The target is a UPF0033 domain-containing protein from Acetobacteraceae.

Target sequence: MNDALMPEQHNGTSATALDITAEKCPMTFVRTRLALDVLAPGGLLAVRLMGEEPHRNVSRSARALGHSIVADTPQPDGSVVLTIRKKEASPTPA

Starting minibinder: SSVAEVVAALRRMSLDKVRSFLRQAEEMFADFLEHGSSADQERMRQIIIRAKRIVLAEKRANQ

All structures and binding outcomes here are computer predictions, with designs compared by how a model rates their interfaces.

Round 1 makes the binder edits F21→M and A25→Q, both in helix 2, and scores below the starting design, which remains the parent sequence. In the parent, F21 lies against target F29, V30 and R33, while A25 only grazes target F29. The variant cannot be placed reliably on the target, so there are no new contacts to show which edit is responsible.

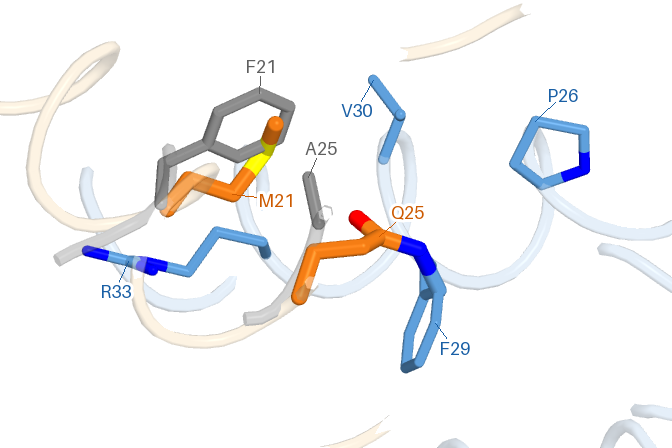
F21→M and A25→Q near target P26, F29, V30 and R33, with old side chains in gray, new ones in orange and target residues in blue. In every panel, a dashed line is a polar contact in that particular model; only those that persist from model to model count as bonds in the text.

Round 2 pairs S1→N with F21→I and scores about level with the parent sequence, so neither edit is kept. Binder position 1 loses its faint touch on target E23 and M27, and I21 retains only target R33. New contacts elsewhere, including a salt bridge from binder D31 to target R56, may offset the loss of the ring.

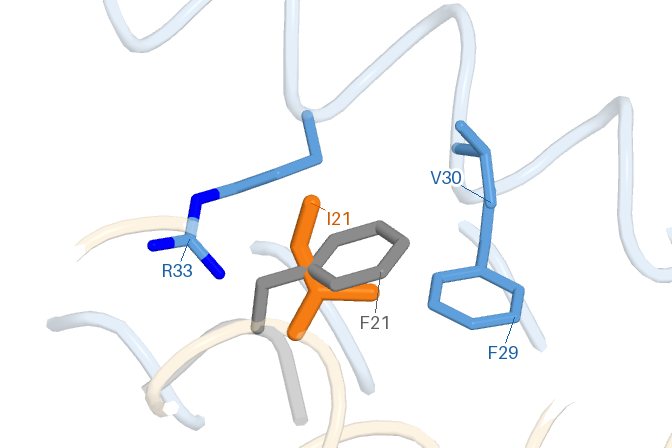
F21→I beside target F29, V30 and R33.

In round 3, V6→L and F32→Y leave the score about the same, and the parent sequence stays. In helix 1, L6 covers target M27 and V30 just as valine does. In helix 2, Y32 keeps target C25, gives up target P26 and hydrogen bonds to target E53 and N57. Extra hydrogen bonds need not be a net gain, since polar groups must shed water to form them.

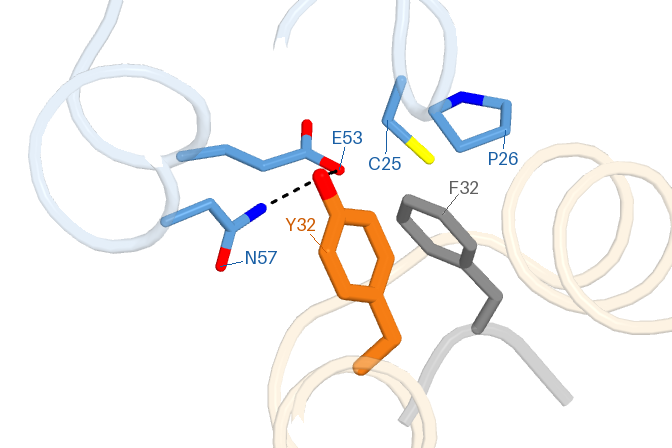
F32→Y with target C25, P26, E53 and N57.

Round 4 tries F21→Q with D40→V, and the pair scores below the parent sequence. Glutamine puts a polar amide where the ring meets target F29, V30 and R33, which plausibly costs hydrophobic packing. However, the helix 3 residue D40, at the fringe of target K24, C25 and P26, changes too, and the model finds no dependable arrangement for the complex.

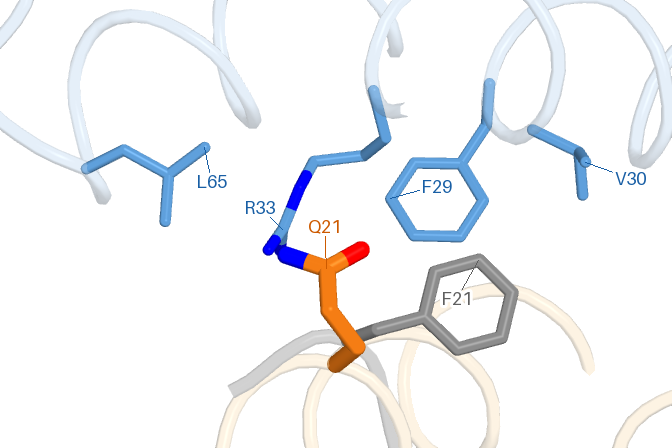
F21→Q laid onto the earlier design's pose, near target F29, V30, R33 and L65.

Round 5 makes the single edit A25→S, which scores far above the parent sequence and is carried forward. Serine, like alanine, only brushes target F29. The differences lie elsewhere: binder V6, M28 and F29 gain packing against target L34, S61 and P26 respectively, while binder K17 loses its salt bridge to target D37 and binder F21 loses target F29. A subtle resettling of the helices may be involved, but the serine's own contacts do not explain so large a gain.

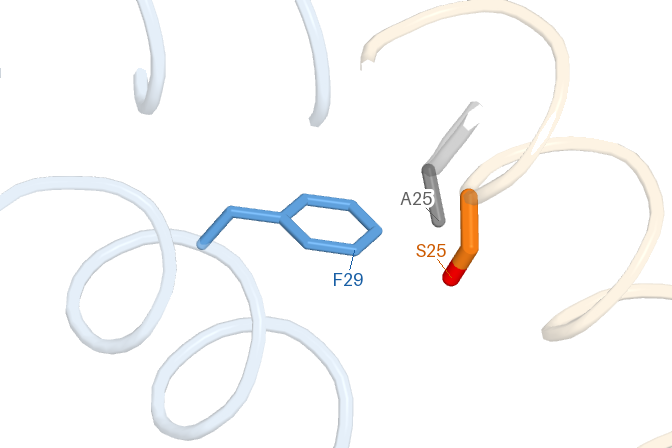
A25→S next to target F29.

With K17→R and S20→E in helix 2, round 6 scores far below the parent sequence. In the parent, S20 hydrogen bonds to target R33, and K17 sits near the like charge of target K86. Glutamate might look like a natural partner for the target's arginine, yet the variant has no trustworthy placement. The larger side chains may fit poorly, though their effects cannot be separated.

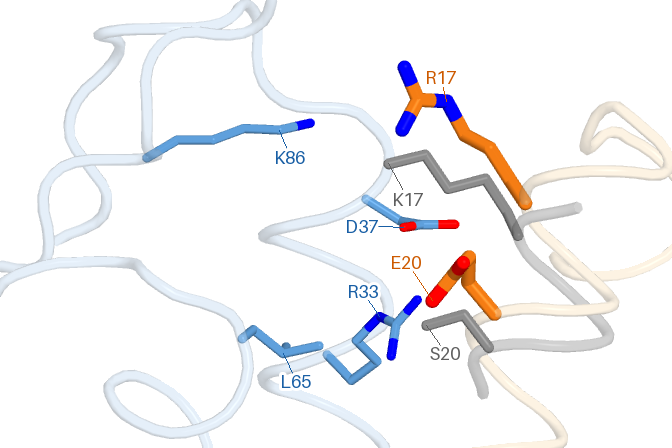
K17→R and S20→E among target R33, D37, L65 and K86.

Round 7 tests L10→I in helix 1 and scores below the parent sequence. Leucine lightly touches target L34, whereas isoleucine makes no lasting contact. Binder A9 also loses target L34, and binder D40 loses its packing on target K24 and P26. Isoleucine branches close to the backbone, so it may disturb how the helix sits.

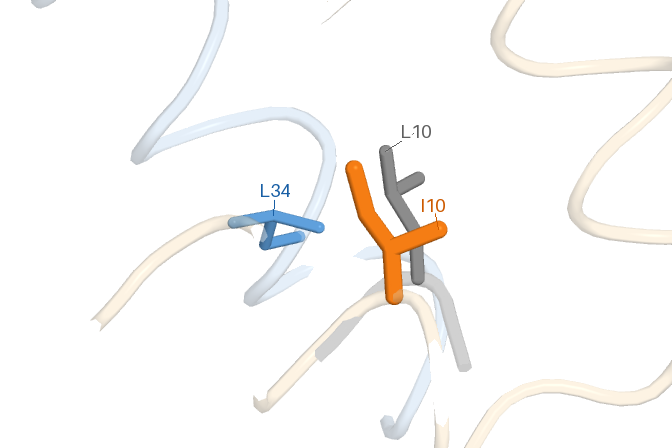
L10→I beside target L34.

In round 8, M13→Q and D40→M put the score far below that of the parent sequence. The binder's loop residue M13 rests on target D37, while glutamine only skims target L34 and V38. In this parent, D40 packs against target K24 and P26 and forms a salt bridge with the lysine; methionine trades all that for target C25. Either loss could contribute.

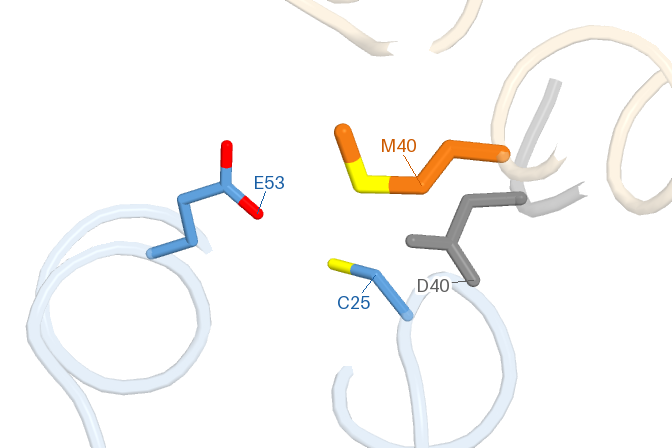
D40→M near target C25 and E53, with the old binder laid onto the new pose.

Round 9 brings R45→W and I47→Y into helix 3. The variant scores above the parent sequence and replaces it. R45 has no stable partner on the target, but tryptophan lies against target P26 and F29, nonpolar rings well suited to a broad aromatic face. Position 47 loses its slight contact with target M27 and V30. The binder also shifts, bringing its F21 onto target F29 and L34 and its D31 into a salt bridge with target R60. Tryptophan offers a plausible explanation, but this round tests only the pair.

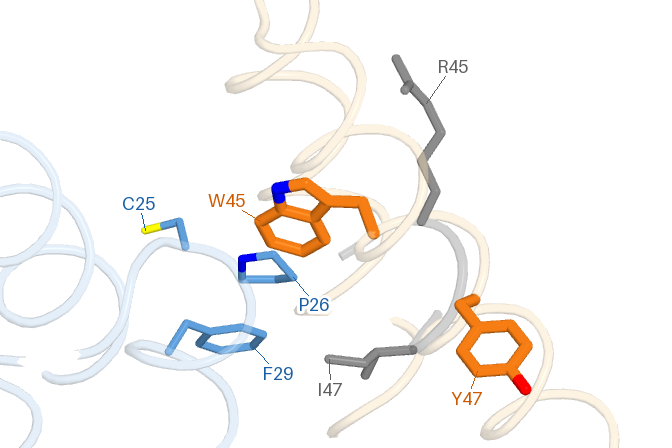
R45→W and I47→Y near target C25, P26 and F29, with the old binder laid onto the new pose.

Round 10 combines F21→Y with M28→I and scores far below the parent sequence. Y21 keeps target F29, V30, R33 and L34 and adds a hydrogen bond to the backbone of target V30. Further along helix 2, I28 holds target F29 and S61 but loses target N57. The cost may come from burying a hydroxyl, from isoleucine's shorter reach, or from both.

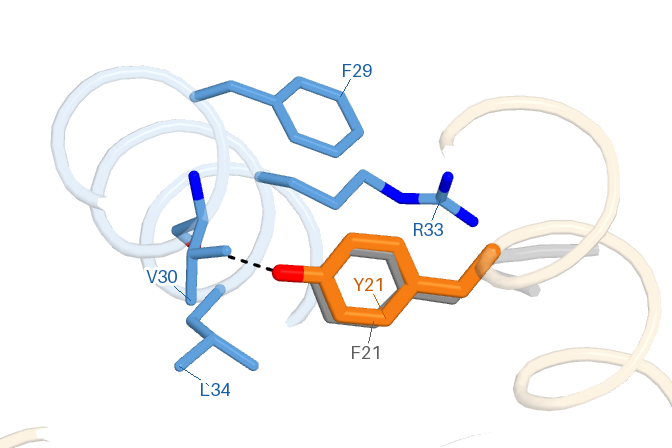
F21→Y with target F29, V30, R33 and L34.

F21→I and F32→Y come together in round 11, scoring far below the parent sequence. I21 keeps target R33 but loses target F29, V30 and L34, while position 32 hardly reaches target E53 with either ring. Both edits appeared earlier in pairs that made little difference. Perhaps the shifted binder depends more on F21: tolerance in one parent need not transfer to another.

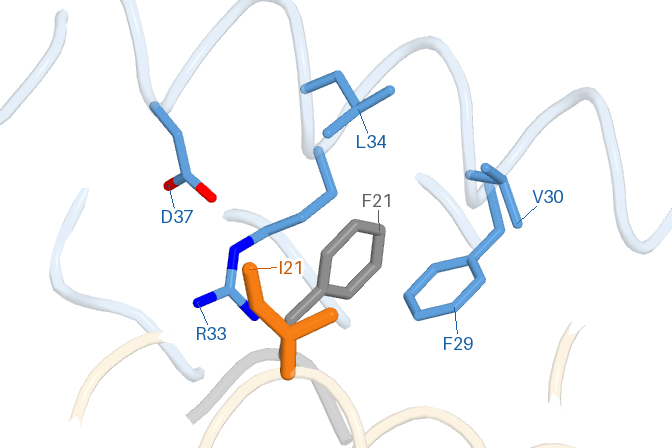
F21→I among target F29, V30, R33, L34 and D37.

Round 12 makes the edit H35→S and scores on a par with the parent sequence, which is retained. Neither side chain at this helix 2 position has a persistent contact with the target, consistent with the lack of change.

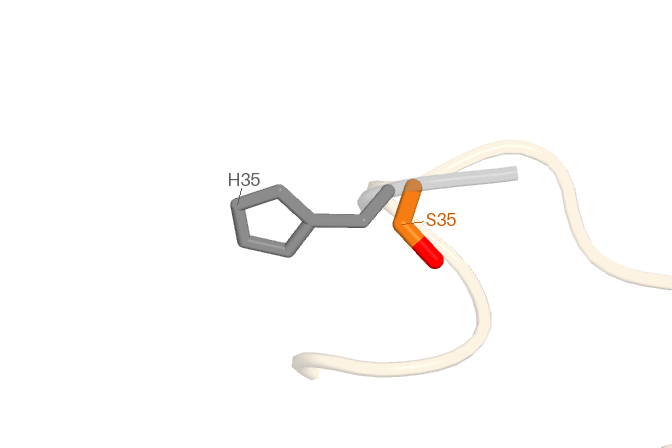
H35→S, with no target residue close enough to draw.

In round 13, M28→Y scores far below the parent sequence. Methionine fits against target F29, N57 and S61, and tyrosine keeps only the first two. The binder moves, separating its A9 from target L34, its F21 from target F29 and its Q41 from the backbone of target C25. Despite some new contacts elsewhere, a rigid ring seems ill suited to the space that flexible methionine fills.

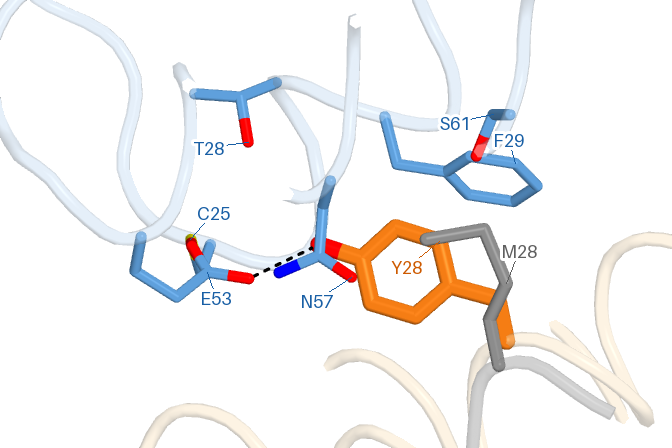
M28→Y near target C25, T28, F29, E53, N57 and S61.

Round 14 introduces K17→V and A39→P, scores above the parent sequence, and supplies the new parent. Valine gives up the lysine's hydrogen bond to the backbone of target D37 and sits lightly by target R33 and D37. Nearby, binder M13 gains packing on target L34. Position 39, in helix 3, has no steady hold on the target before or after. The edits may improve local packing or helix geometry, but neither can be credited alone.

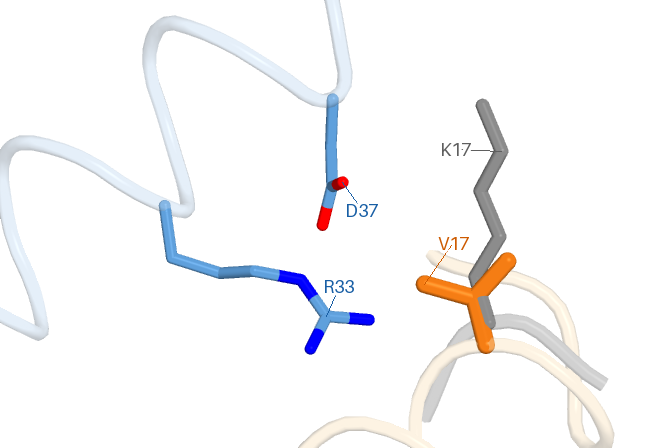
K17→V beside target R33 and D37.

Round 15 tries Q41→E in helix 3, and the score falls below that of the parent sequence. Glutamine hydrogen bonds to target E53 and to the backbone of target C25. Glutamate has nearly the same shape, but it loses both bonds and puts a negative charge near target E53, which probably explains the drop.

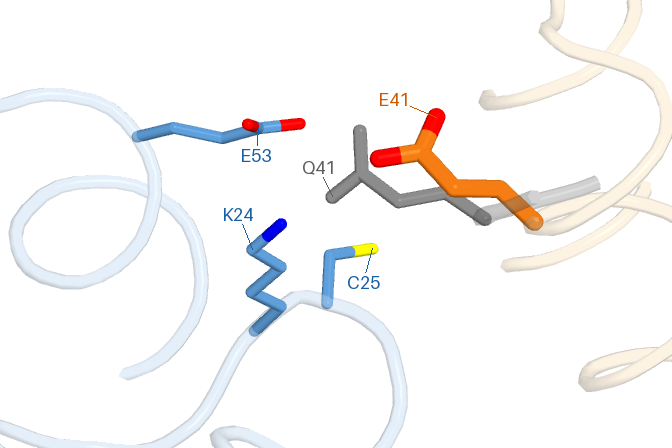
Q41→E with target K24, C25 and E53.

With A9→V and Q41→F, round 16 scores far below the parent sequence. The small A9 sits against target L34, where valine could be crowded, and phenylalanine cannot make the side-chain hydrogen bonds of Q41. Both explanations are tentative, because the variant's position on the target is uncertain.

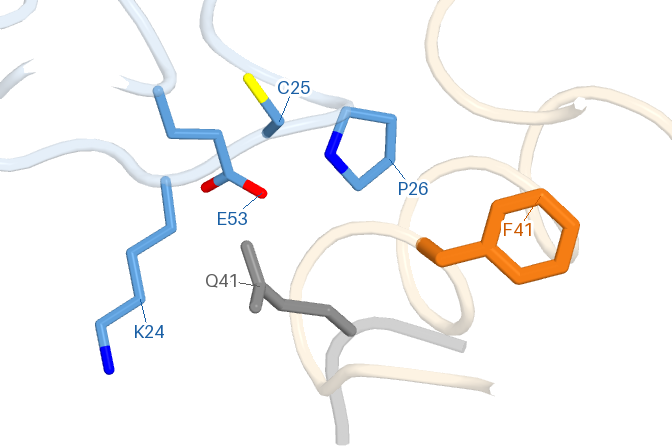
Q41→F laid onto the earlier design's pose, near target K24, C25, P26 and E53.

In round 17, K52→L scores above the parent sequence and is adopted. The lysine in helix 3 just reaches target V30, and leucine makes no consistent contact. However, binder I48, one turn away, now packs against target V30, while binder Q41 loses its hydrogen bond to target E53. The benefit seems indirect, perhaps through better seating of the helix.

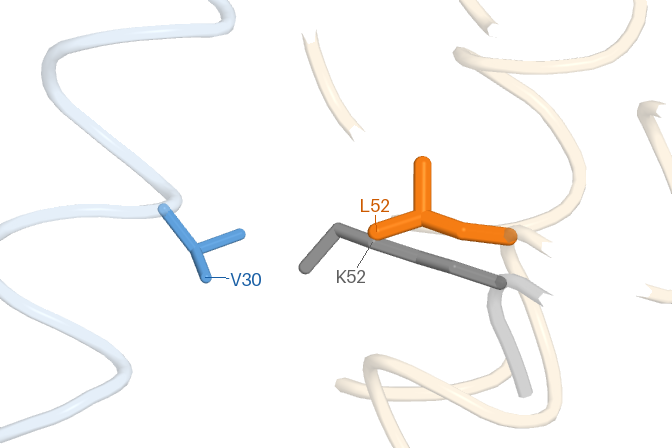
K52→L near target V30.

Round 18 joins F21→Y to W45→M and scores far below the parent sequence. Y21 again hydrogen bonds to the backbone of target V30, but packs only on target R33 and L34. Where W45 spans target C25, P26 and F29, methionine reaches only the proline. Both edited positions thus let go of target F29, and new contacts from binder F29 and F32 apparently do not compensate.

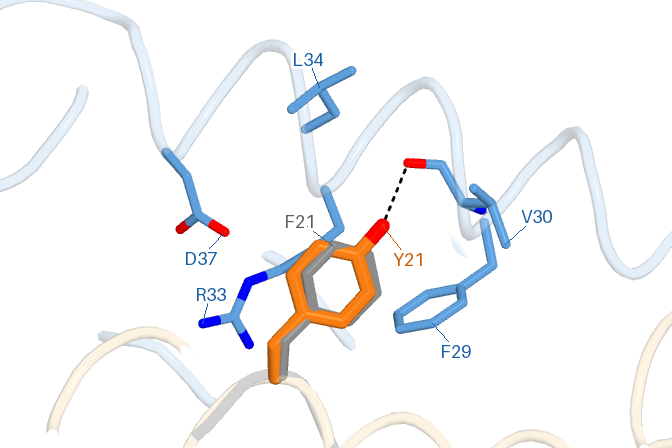
F21→Y among target F29, V30, R33, L34 and D37.

Round 19 tests F21→A alone, and it scores far below the parent sequence. The ring's packing on target F29, V30, R33 and L34 shrinks to a glancing touch on the arginine. Binder V3 and V6 pick up target M27 without rescuing the design. With no accompanying edit, this shows directly that the prediction for this parent depends on F21.

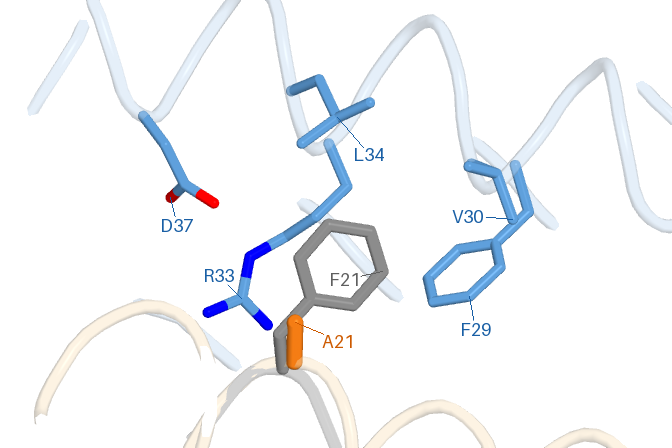
F21→A with target F29, V30, R33, L34 and D37.

The best design overall comes from round 17 and carries K17→V, A25→S, A39→P, R45→W, I47→Y and K52→L. It scores far above the starting design, and its interface is predicted with confidence.

Final sequence: SSVAEVVAALRRMSLDVVRSFLRQSEEMFADFLEHGSSPDQERMWQYIIRALRIVLAEKRANQ

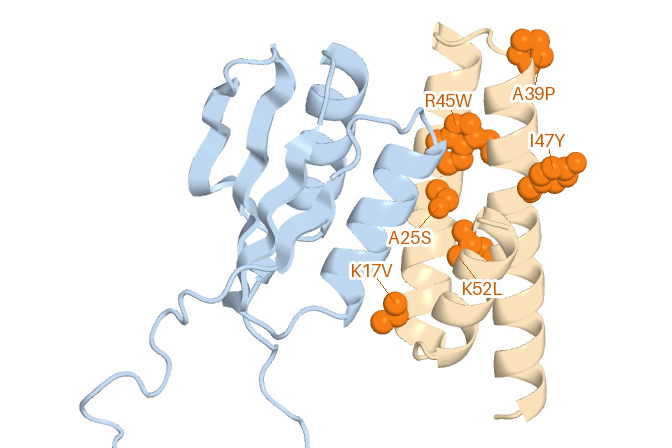
The whole final complex, with the target in pale blue, the binder in pale orange and side chains that differ from the start as orange spheres.

The predictions favor a binder that covers the target's nonpolar helical surface at P26, M27, F29, V30 and L34. At the center, they prefer phenylalanine at binder position 21, flexible methionine at 28 and a broad tryptophan at 45, all meeting target F29. Binder V6, A9, M13, M44 and I48 extend the hydrophobic cover. Serine at 25 and leucine at 52 are also favored, apparently through indirect effects, as is the pair V17 and P39.

Around that center, the favored design has matched polar groups. Binder S20 and Q24 hydrogen bond to target R33, binder Q24 and Q41 bond to the backbones of target S61 and C25 respectively, and binder D31 pairs with target R60. The predictions argue against alanine at binder position 21, tyrosine at 28, isoleucine at 10 and a negative charge at 41. On the weaker evidence of paired edits, they also discourage a polar group at 21 or a smaller side chain at 45.